# Reading an antibody interface with a bacterial VOC domain protein

The target is a VOC domain-containing protein from bacteria. The site of interest brings together one face of a helix, short stretches of strand and several loops, offering a mixture of nonpolar, polar and charged groups.

Target sequence: MSRIFGPVRQNGYVVRDIEKAMTHWVEVMGVGPWYYIDRVQTDWFRHRGVDSAVEMSIALANSGDLQIELIQQRNDAPSMYKEFLEAGHEGLQHLAFWSKNYQALYDEALRLGYQVGHEGQIGGDQGRFAYFDSAGHPGTVIEISDISGAKGAFFEHIRNVSADWDGADPIRPVSR

Our binder is an antibody Fv, made of the variable domains of a heavy chain (HC) and a light chain (LC).

Starting sequences: VH: QITLKESGPTLVKPTQTLTLTCTFSGFSLTTFFIGVSWIRQPPGKALEWLASIMSADYKYYNPSLKSRLTVTKDTSKNQVVLTMTNMDPVDTATYYCARISQKGLDYWGQGTLVTVSS VL: DIQMTQSPSSLSTSVGDRVTITCRASQDIVFWLAWYQQKPGKAPKLLIYDADSLESGVASRFSGSGSGTDFTFTISSLQPEDVATYFCQQDNVYPHTFGQGTKLEIK

In silico complex, binder last:
Amino acid sequence: MSRIFGPVRQNGYVVRDIEKAMTHWVEVMGVGPWYYIDRVQTDWFRHRGVDSAVEMSIALANSGDLQIELIQQRNDAPSMYKEFLEAGHEGLQHLAFWSKNYQALYDEALRLGYQVGHEGQIGGDQGRFAYFDSAGHPGTVIEISDISGAKGAFFEHIRNVSADWDGADPIRPVSR
Amino acid sequence: QITLKESGPTLVKPTQTLTLTCTFSGFSLTTFFIGVSWIRQPPGKALEWLASIMSADYKYYNPSLKSRLTVTKDTSKNQVVLTMTNMDPVDTATYYCARISQKGLDYWGQGTLVTVSS
Amino acid sequence: DIQMTQSPSSLSTSVGDRVTITCRASQDIVFWLAWYQQKPGKAPKLLIYDADSLESGVASRFSGSGSGTDFTFTISSLQPEDVATYFCQQDNVYPHTFGQGTKLEIK
């Protein structure tokens, strides 16, 4: 684990067809259950310092302590997801670190020479997230995510359910 | 002090359209995670969610009633309006509006009884 | 639609007793479950949100627990003012559905 950021807790994938991606992870990779959010409701979202009306679906499942996140952007609003797709990529886009001391890790990432690519907030001040890149390590995106509120409890539920999942009910909707 | 109050007709005839207004104070529909929900309760029966409207203007409707329901807001007046078409005697209930927060339905109006009869 | 099943449908017990009410969801709702108290002739009041979090101004004798499909509401020591009907509600997915209620009385 990083002595600064702790363990990597999530691998994030940007995909063009999230339902097909979930099916692959369930049927081929044997990973689930998946918690699917058809429309993520952001409080605010900024791409490179400019407000953006991003619309996205996400799906979350755990493989042990590592969470797999699938993201499909539904509109053309500016984002690092759109940058990734326009560069001709699909697949693994970022690694995420989780923190109950979000602002401290955010500030430390900036001090270490990382720059914010996009950032936002879901469900109030305890639902912040930020994606960072660095010219010193091109092609690498890290996320810092605030888990001090309901998002952290939700992530714990996903991890706990995955531990003894028998393949039943592989896709579980969430509107929160 | 957060308050909500339902207003509108207390008696409607079958096939008529019901229009209810929720007037609230102590908060505004300007915070993105805040909204207003409409819930009804037939006498002696369970609560039934009808519709919700968020400050970001997302609207949600009970699918069993969706063709009959419309919810709108007027942020400047602190009002949310529910319209329900083609009323029937089975729609007789107390109608509540409630504030949606990150906790759930944390503040409710007193409710208004709407009777549907000839 | 997610069905919410409460047990028992009614309960009569004594002041000072521990009260337990259960709520079962027909599918995984994570922890997005709330408990409401409704006194006769009044609107419901939020007591517990997110399964186990106490709403501001609510007495500490009320508590909730559970995740997934099985949830429990507890009054540690019943008081006279706790006579009411109690409802669970899931707010994970639309339509947000309520349990049928548990009527609590004092003997």
């Amino acid at each position: 684990m990083s002595r600064i950021f702790g363990p990597v807790r999530q691998n994030g994938y940007v995909v063009r067809d999230i339902e097909k991606a979930m099916t692959h992870w369930v049927e081929v990779m044997g990973v689930g259950p998946w918690y699917y959010i058809d429309r993520v409701q952001t409080d605010w979202f900024r791409h490179r310092g400019v407000d953006s009306a991003v619309e996205m679906s996400i799906a979350l499942a755990n493989s042990g302590d590592l969470q797999i996140e699938l993201i499909q952007q539904r509109n053309d609003a500016p984002s690092m997801y759109k940058e990734f797709l326009e560069a001709g990529h699909e697949g693994l886009q970022h690694l995420a670190f989780w923190s109950k001391n979000y602002q401290a890790l955010y500030d430390e990432a900036l001090r270490l020479g990382y720059q914010v690519g996009h950032e936002g907030q879901i469900g109030g001040d305890q639902g912040r997230f930020a994606y960072f890149d660095s010219a010193g390590h091109p092609g690498t995106v890290i996320e810092i995510s605030d888990i001090s509120g309901a998002k952290g409890a939700f992530f714990e539920h996903i991890r706990n359910v995955s531990a003894d999942w028998d393949g039943a009910d592989p896709i579980r909707p969430v509107s929160r | 002090q957060i308050t909500l109050k339902e207003s509108g007709p207390t008696l409607v005839k079958p096939t008529q359209t019901l229009t209810l207004t929720c007037t609230f104070s102590g908060f505004s529909l300007t915070t993105f995670f805040i909204g207003v929900s409409w819930i009804r309760q037939p006498p002696g029966k369970a609560l039934e969610w009808l519709a919700s409207i968020m400050s970001a203007d997302y609207k949600y409707y009970n699918p069993s009633l969706k063709s009959r329901l419309t919810v709108t807001k007027d942020t400047s007046k602190n009002q949310v309006v529910l319209t329900m078409t083609n009323m029937d005697p089975v729609d007789t209930a107390t109608y509540y509006c409630a504030r949606i927060s990150q906790k759930g339905l944390d503040y409710w109006g007193q409710g208004t009884l709407v009777t549907v009869s000839s | 639609d997610i069905q919410m099943t409460q047990s028992p449908s009614s309960l009569s017990t004594s002041v000072g007793d521990r009260v337990t009410i259960t709520c079962r969801a027909s599918q995984d709702i994570v922890f997005w479950l709330a408990w409401y108290q409704q006194k006769p002739g009044k609107a419901p009041k939020l007591l517990i949100y997110d399964a186990d979090s106490l709403e501001s101004g609510v007495a500490s004798r009320f508590s909730g627990s559970g995740s997934g499909t099985d949830f429990t509401f507890t009054i540690s020591s019943l008081q006279p003012e706790d006579v009411a009907t109690y409802f669970c509600q899931q707010d994970n997915v639309y339509p947000h559905t309520f349990g049928q209620g548990t009527k609590l009385e004092i003997k």

Residues are numbered sequentially along each chain, rather than by an antibody convention. The target's helix contributes A150, A153, F154 and H157 to the site, its strands Y35, D43, R172 and P173, and its loops R39, Q41, T42, G123, G124, V174, S175 and R176.

Nothing here is measured: the structures and the effects on binding are all computed predictions. Each design makes one mutation in the template, meaning the best design so far, and is compared with it. The first template is the starting Fv, which the model cannot place on the target with confidence.

## 1. LC D91→S

What LC D91→S does, basically, is reduce predicted binding. The mutation replaces a negative charge in CDR-L3 with a small, neutral hydroxyl group. Neither version has a reliable pose, so there are no contacts to explain the loss. The template keeps its aspartate.

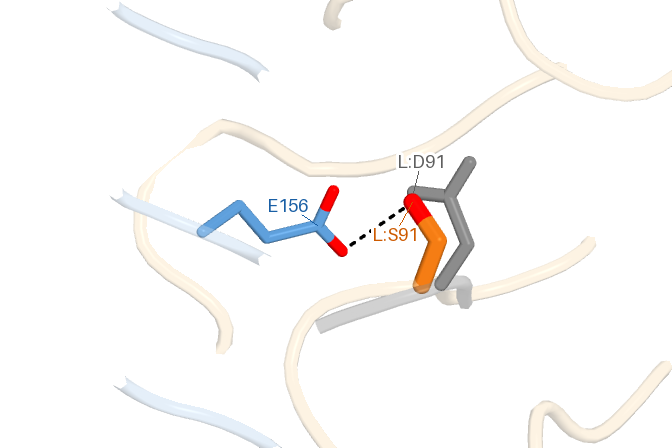
LC D91→S near target E156, with the old binder laid onto the new pose, the old side chain in gray, the new one in orange and the target in blue. The close-ups each come from a single predicted structure, whose polar contacts are dashed; the text follows the consensus of the predictions, so the two can differ.

## 2. LC V30→T

Let's talk about LC V30→T. It is predicted to hurt binding. Threonine has nearly the shape of valine, but puts a hydroxyl in place of a methyl at this CDR-L1 position. Lost nonpolar surface may be the cause, though the placement is too uncertain, before and after, to say. Valine stays.

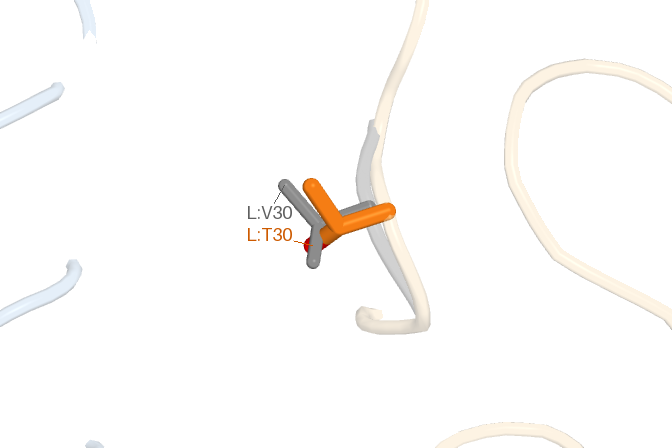
LC V30→T, with the old binder laid onto the new pose and no target residue near enough to draw.

## 3. LC V93→Y

Once LC V93→Y is made, the binder is expected to grip the target more loosely than the template does. A compact side chain in CDR-L3 becomes a large aromatic one. Neither binder docks convincingly, so the reason remains open, and the mutation is dropped.

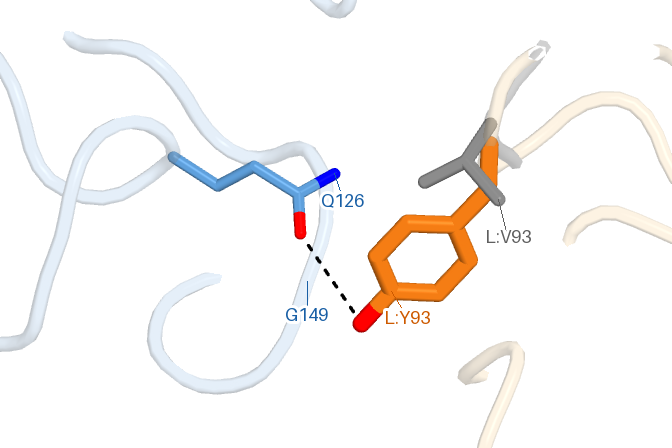
LC V93→Y near target Q126 and G149, with the old binder laid onto the new pose.

## 4. LC F31→I

The LC F31→I design is a far better predicted binder than the template. With phenylalanine at this CDR-L1 position there is no trustworthy pose. With isoleucine there is one, and the new side chain rests against target A150 and A153.

These alanines lie about one helical turn apart and form a shallow nonpolar patch. A plausible reading is that isoleucine covers it comfortably, whereas a bulky, rigid ring keeps the loop from settling against the helix. This design becomes the template.

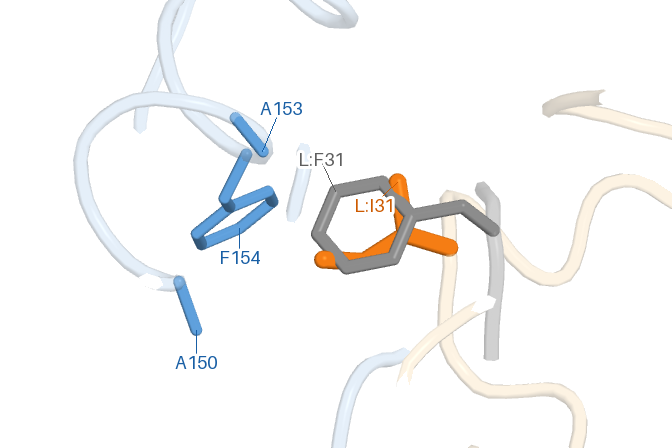
LC F31→I with target A150, A153 and F154.

## 5. LC N92→Y

When we examine computed binding for LC N92→Y, the result is a large loss relative to the template. In CDR-L3, the asparagine side chain hydrogen-bonds to the backbone of target P173, while its own backbone bonds to both the backbone and the side chain of target S175.

With tyrosine, the model no longer finds a dependable pose. Backbone hydrogen bonds require the chains to lie close together, and a large ring probably cannot fit there or reproduce the short amide's bond. We keep asparagine.

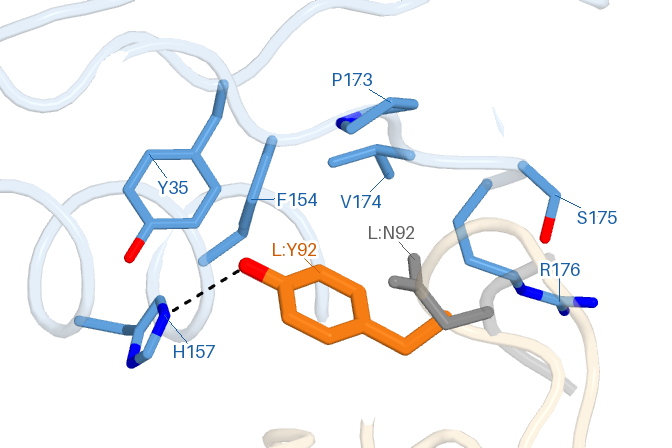
LC N92→Y with target Y35, F154, H157 and the stretch from P173 to R176.

## 6. LC D28→M

What LC D28→M does is sharply reduce predicted binding. This CDR-L1 aspartate forms a salt bridge with target R172, hydrogen-bonds to target Y35 and H157, and lies snugly against the tyrosine and arginine.

Methionine has no charge and accepts hydrogen bonds poorly, so it likely cannot serve these polar partners. The binder's placement becomes uncertain, and the template is unchanged.

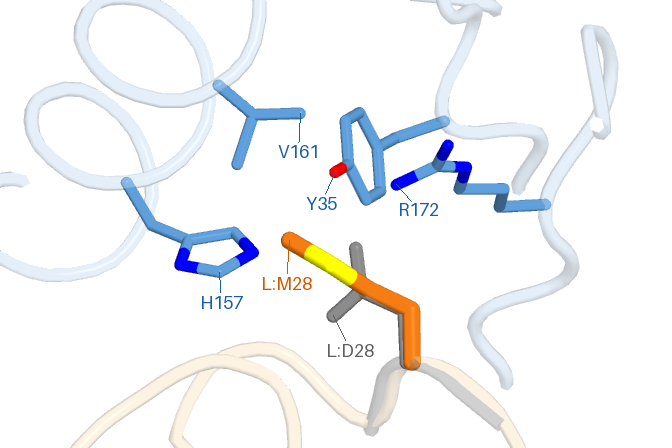
LC D28→M laid onto the template's pose, with target Y35, H157, V161 and R172.

## 7. HC F32→N

Let's talk about HC F32→N. In the model, it helps binding a great deal. The phenylalanine in CDR-H1 leans against target Q41, whereas the asparagine makes a hydrogen bond to the backbone of target T42.

This part of the target is polar, and the gain plausibly comes from giving a backbone group a partner that a phenyl ring cannot supply. The mutation joins LC I31 in the new template.

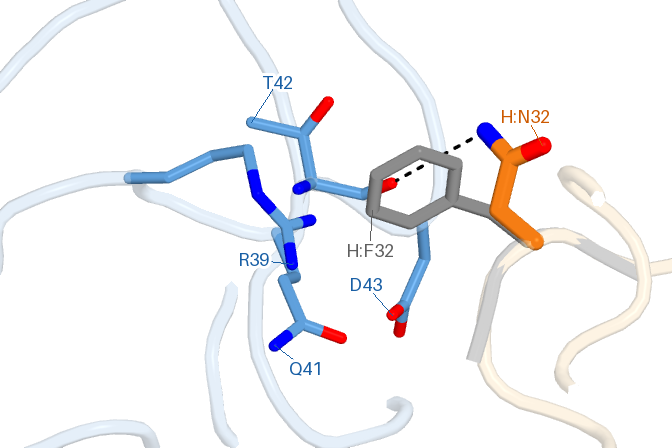
HC F32→N with target R39, Q41, T42 and D43.

## 8. LC V30→T

Once LC V30→T is made in the current template, the predicted grip on the target is far looser. Unlike in design 2, we can now see what valine does: it nestles among the rings of target Y35, F154 and H157. With threonine, no well-defined pose remains.

Burying a hydroxyl costs energy unless new hydrogen bonds replace those it made with water. Since the two side chains are so alike in shape, that cost is a reasonable explanation for both losses. Valine is retained.

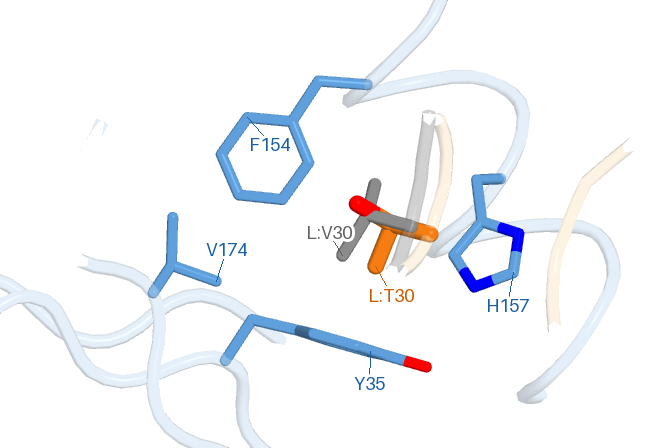
LC V30→T laid onto the template's pose, with target Y35, F154, H157 and V174.

## 9. HC F33→A

The HC F33→A design is modelled as a better binder than the template. The CDR-H1 phenylalanine presses against target D43, while alanine only grazes target Q41 and D43.

Notice that a contact need not be favorable. A nonpolar ring beside a carboxylate can displace water without offering a good hydrogen bond in return, so trimming it may relieve that penalty, or simply ease crowding. Alanine is carried forward.

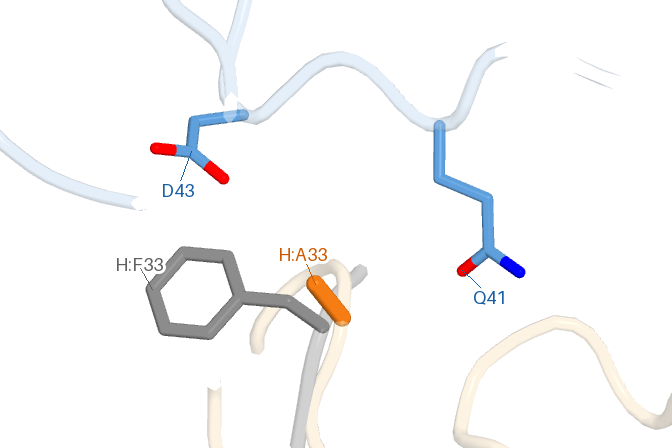
HC F33→A with target Q41 and D43.

## 10. LC D28→G

For LC D28→G, the computed result is a large loss of binding relative to the template. Glycine has no side chain to pair with target R172 or to hydrogen-bond to target Y35 and H157, and the pose becomes unreliable. Extra flexibility in CDR-L1 could contribute, but the missing carboxylate is what this design shares with the methionine one. The template stands.

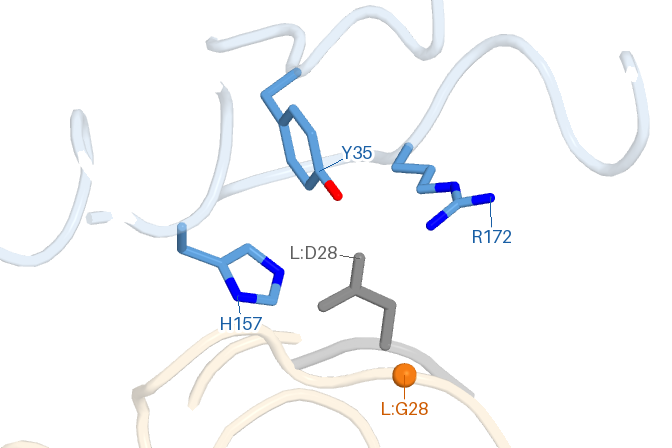
LC D28→G laid onto the template's pose, with target Y35, H157 and R172.

## 11. LC D28→T

What LC D28→T does, basically, is weaken predicted binding severely. Threonine is close to aspartate in size and can form hydrogen bonds, yet the model cannot settle on a placement. A neutral hydroxyl makes no salt bridge with target R172 and is apparently a poor substitute beside target Y35 and H157. Being small and polar seems insufficient, and aspartate stays.

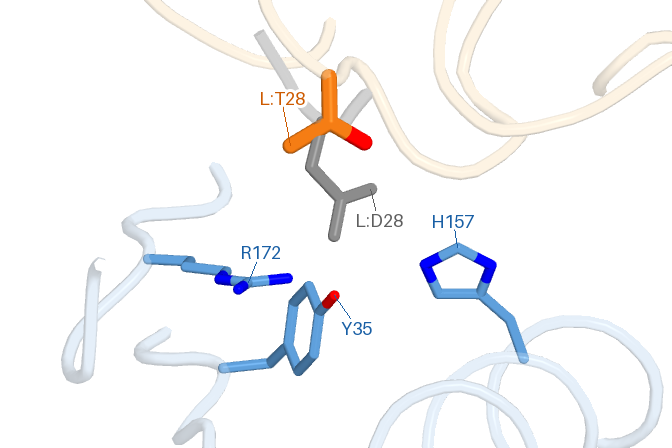
LC D28→T with target Y35, H157 and R172.

## 12. LC N92→E

Let's turn to LC N92→E. It is predicted to hurt binding badly, and confidence in the pose is lost. Asparagine's amide can donate a hydrogen bond to the backbone carbonyl of target P173. Charged glutamate cannot, and it is also longer, which may disturb the backbone pairing with target S175. Together with the tyrosine result, this suggests that the position needs a short donor. The mutation is set aside.

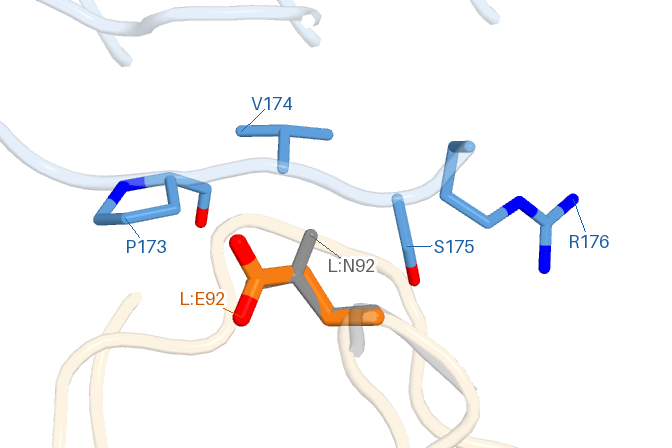
LC N92→E with target P173, V174, S175 and R176.

## 13. LC V93→I

Once LC V93→I is made, the binder is expected to grip the target about as tightly as the template does. Valine in CDR-L3 sits against target P173. Isoleucine keeps that contact and, with its extra carbon, also reaches target V174. The nonpolar character is conserved, and the added contact brings no clear benefit, so the template keeps valine.

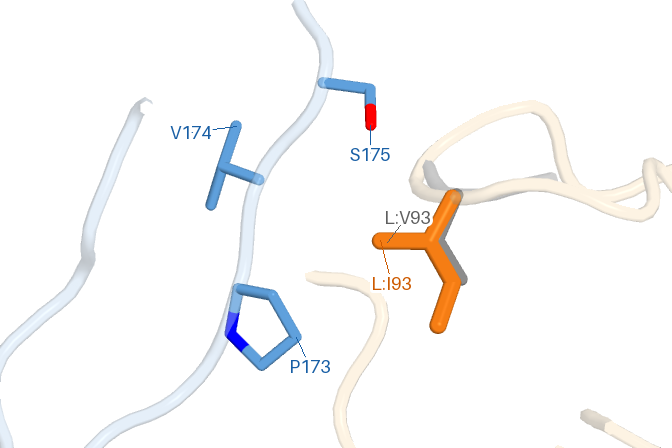
LC V93→I with target P173, V174 and S175.

## 14. HC M54→D

Against this target, the HC M54→D design is a better predicted binder than the template. The methionine in CDR-H2 makes only glancing contact with target Q41, whereas aspartate forms a salt bridge with target R39.

The improvement probably comes from exchanging a largely idle nonpolar side chain for one that complements a nearby positive charge. This design becomes the template.

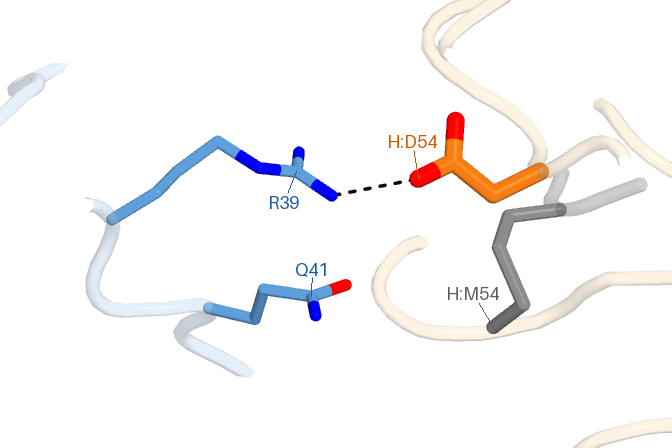
HC M54→D with target R39 and Q41.

## 15. LC D28→K

Examining modelled binding for LC D28→K, we find a large loss relative to the template. Lysine keeps none of aspartate's interactions with target Y35, H157 and R172, and finds no stable partner. Repulsion from the arginine may add to the cost of losing the carboxylate.

The effects spread across the interface. LC W32 loses its packing against target A150, and the hydrogen bonds from LC S67 to target H157 and from LC N92 to target P173 disappear. Target S175 gains hydrogen bonds with LC H96 and the backbone of LC D91, plus contact with LC Y94, but these evidently do not compensate. We keep the template.

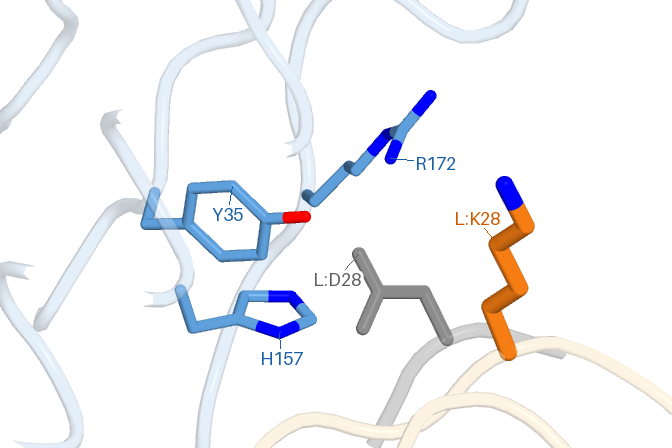
LC D28→K with target Y35, H157 and R172.

## 16. LC D28→W

What LC D28→W does is greatly reduce computed binding. In principle, an indole ring could stack with target Y35, H157 or R172, but no credible pose emerges. Bulk may be part of the trouble, although small replacements also fare poorly, which points again to the lost carboxylate. Aspartate remains.

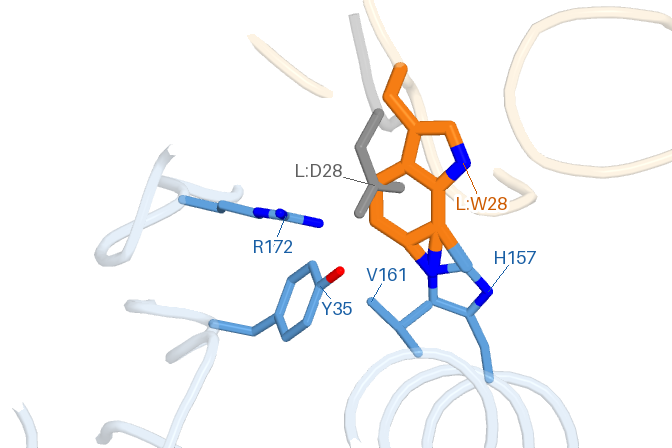
LC D28→W laid onto the template's pose, with target Y35, H157, V161 and R172.

## 17. HC Q102→A

Let's talk about HC Q102→A. It leaves predicted binding about the same. At this CDR-H3 position, both glutamine and alanine touch target G123 and hydrogen-bond through their backbone to target R176. The outer part of the glutamine side chain therefore seems to contribute little. With no clear gain, the template keeps glutamine.

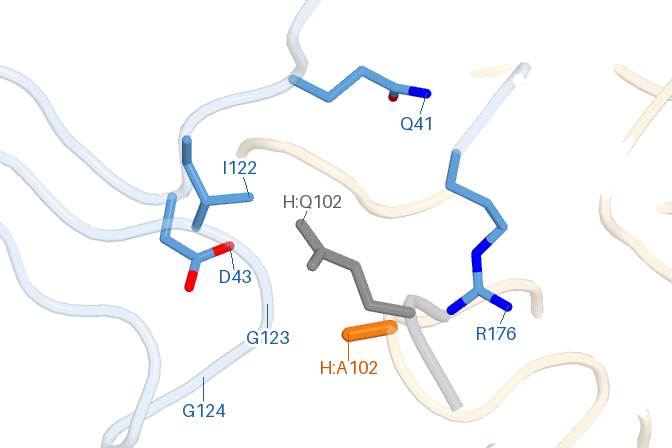
HC Q102→A with target Q41, D43, I122, G123, G124 and R176.

## What the predictions favor

The best design is design 14, which combines LC F31→I, HC F32→N, HC F33→A and HC M54→D. It is predicted to bind far better than the starting Fv, and its interface is modelled with confidence.

Final sequences: VH: QITLKESGPTLVKPTQTLTLTCTFSGFSLTTNAIGVSWIRQPPGKALEWLASIDSADYKYYNPSLKSRLTVTKDTSKNQVVLTMTNMDPVDTATYYCARISQKGLDYWGQGTLVTVSS VL: DIQMTQSPSSLSTSVGDRVTITCRASQDIVIWLAWYQQKPGKAPKLLIYDADSLESGVASRFSGSGSGTDFTFTISSLQPEDVATYFCQQDNVYPHTFGQGTKLEIK

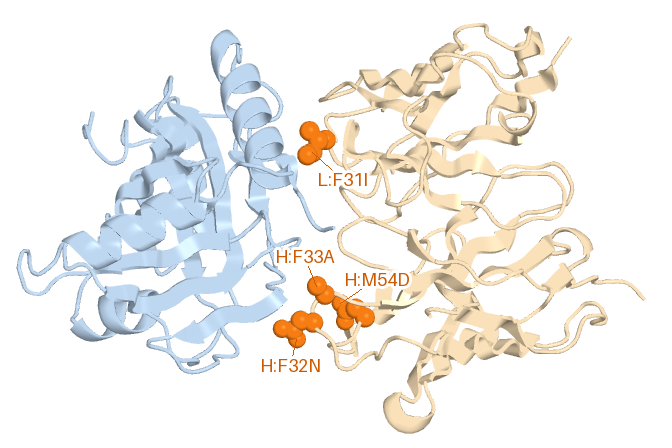
The whole final complex, with the target in pale blue, the binder in pale orange and the side chains that differ from the start as orange spheres.

The light chain carries much of this interface. The predictions favor aspartate at LC 28, facing target Y35, H157 and R172, and asparagine at LC 92, bonding to the target backbone. Every replacement tried at either position is heavily penalized. Along the target helix, they favor branched nonpolar side chains, valine at LC 30 and isoleucine at LC 31, while LC 93 accepts either one.

In the final model, LC W32 lies against target A150, F154, V174 and R176, and framework residue LC S67 hydrogen-bonds to target H157. LC D50 and LC D91 both form salt bridges with target R176. Of these four positions, only LC 91 is varied, and the loss with serine is consistent with a preference for an acid there.

On the heavy chain, the predictions favor smaller or polar residues facing the target stretch from R39 to D43: asparagine at HC 32 for backbone hydrogen bonds, alanine at HC 33, and aspartate at HC 54 to pair with target R39, which HC Y58 also touches. HC 102 does about as well with alanine as with glutamine.

The choices to avoid, according to the model, are phenylalanine at LC 31, HC 32 or HC 33, tyrosine at LC 92 or LC 93, a hydroxyl in the aromatic niche around LC 30, and giving up the carboxylate of LC D28 or the short amide of LC N92.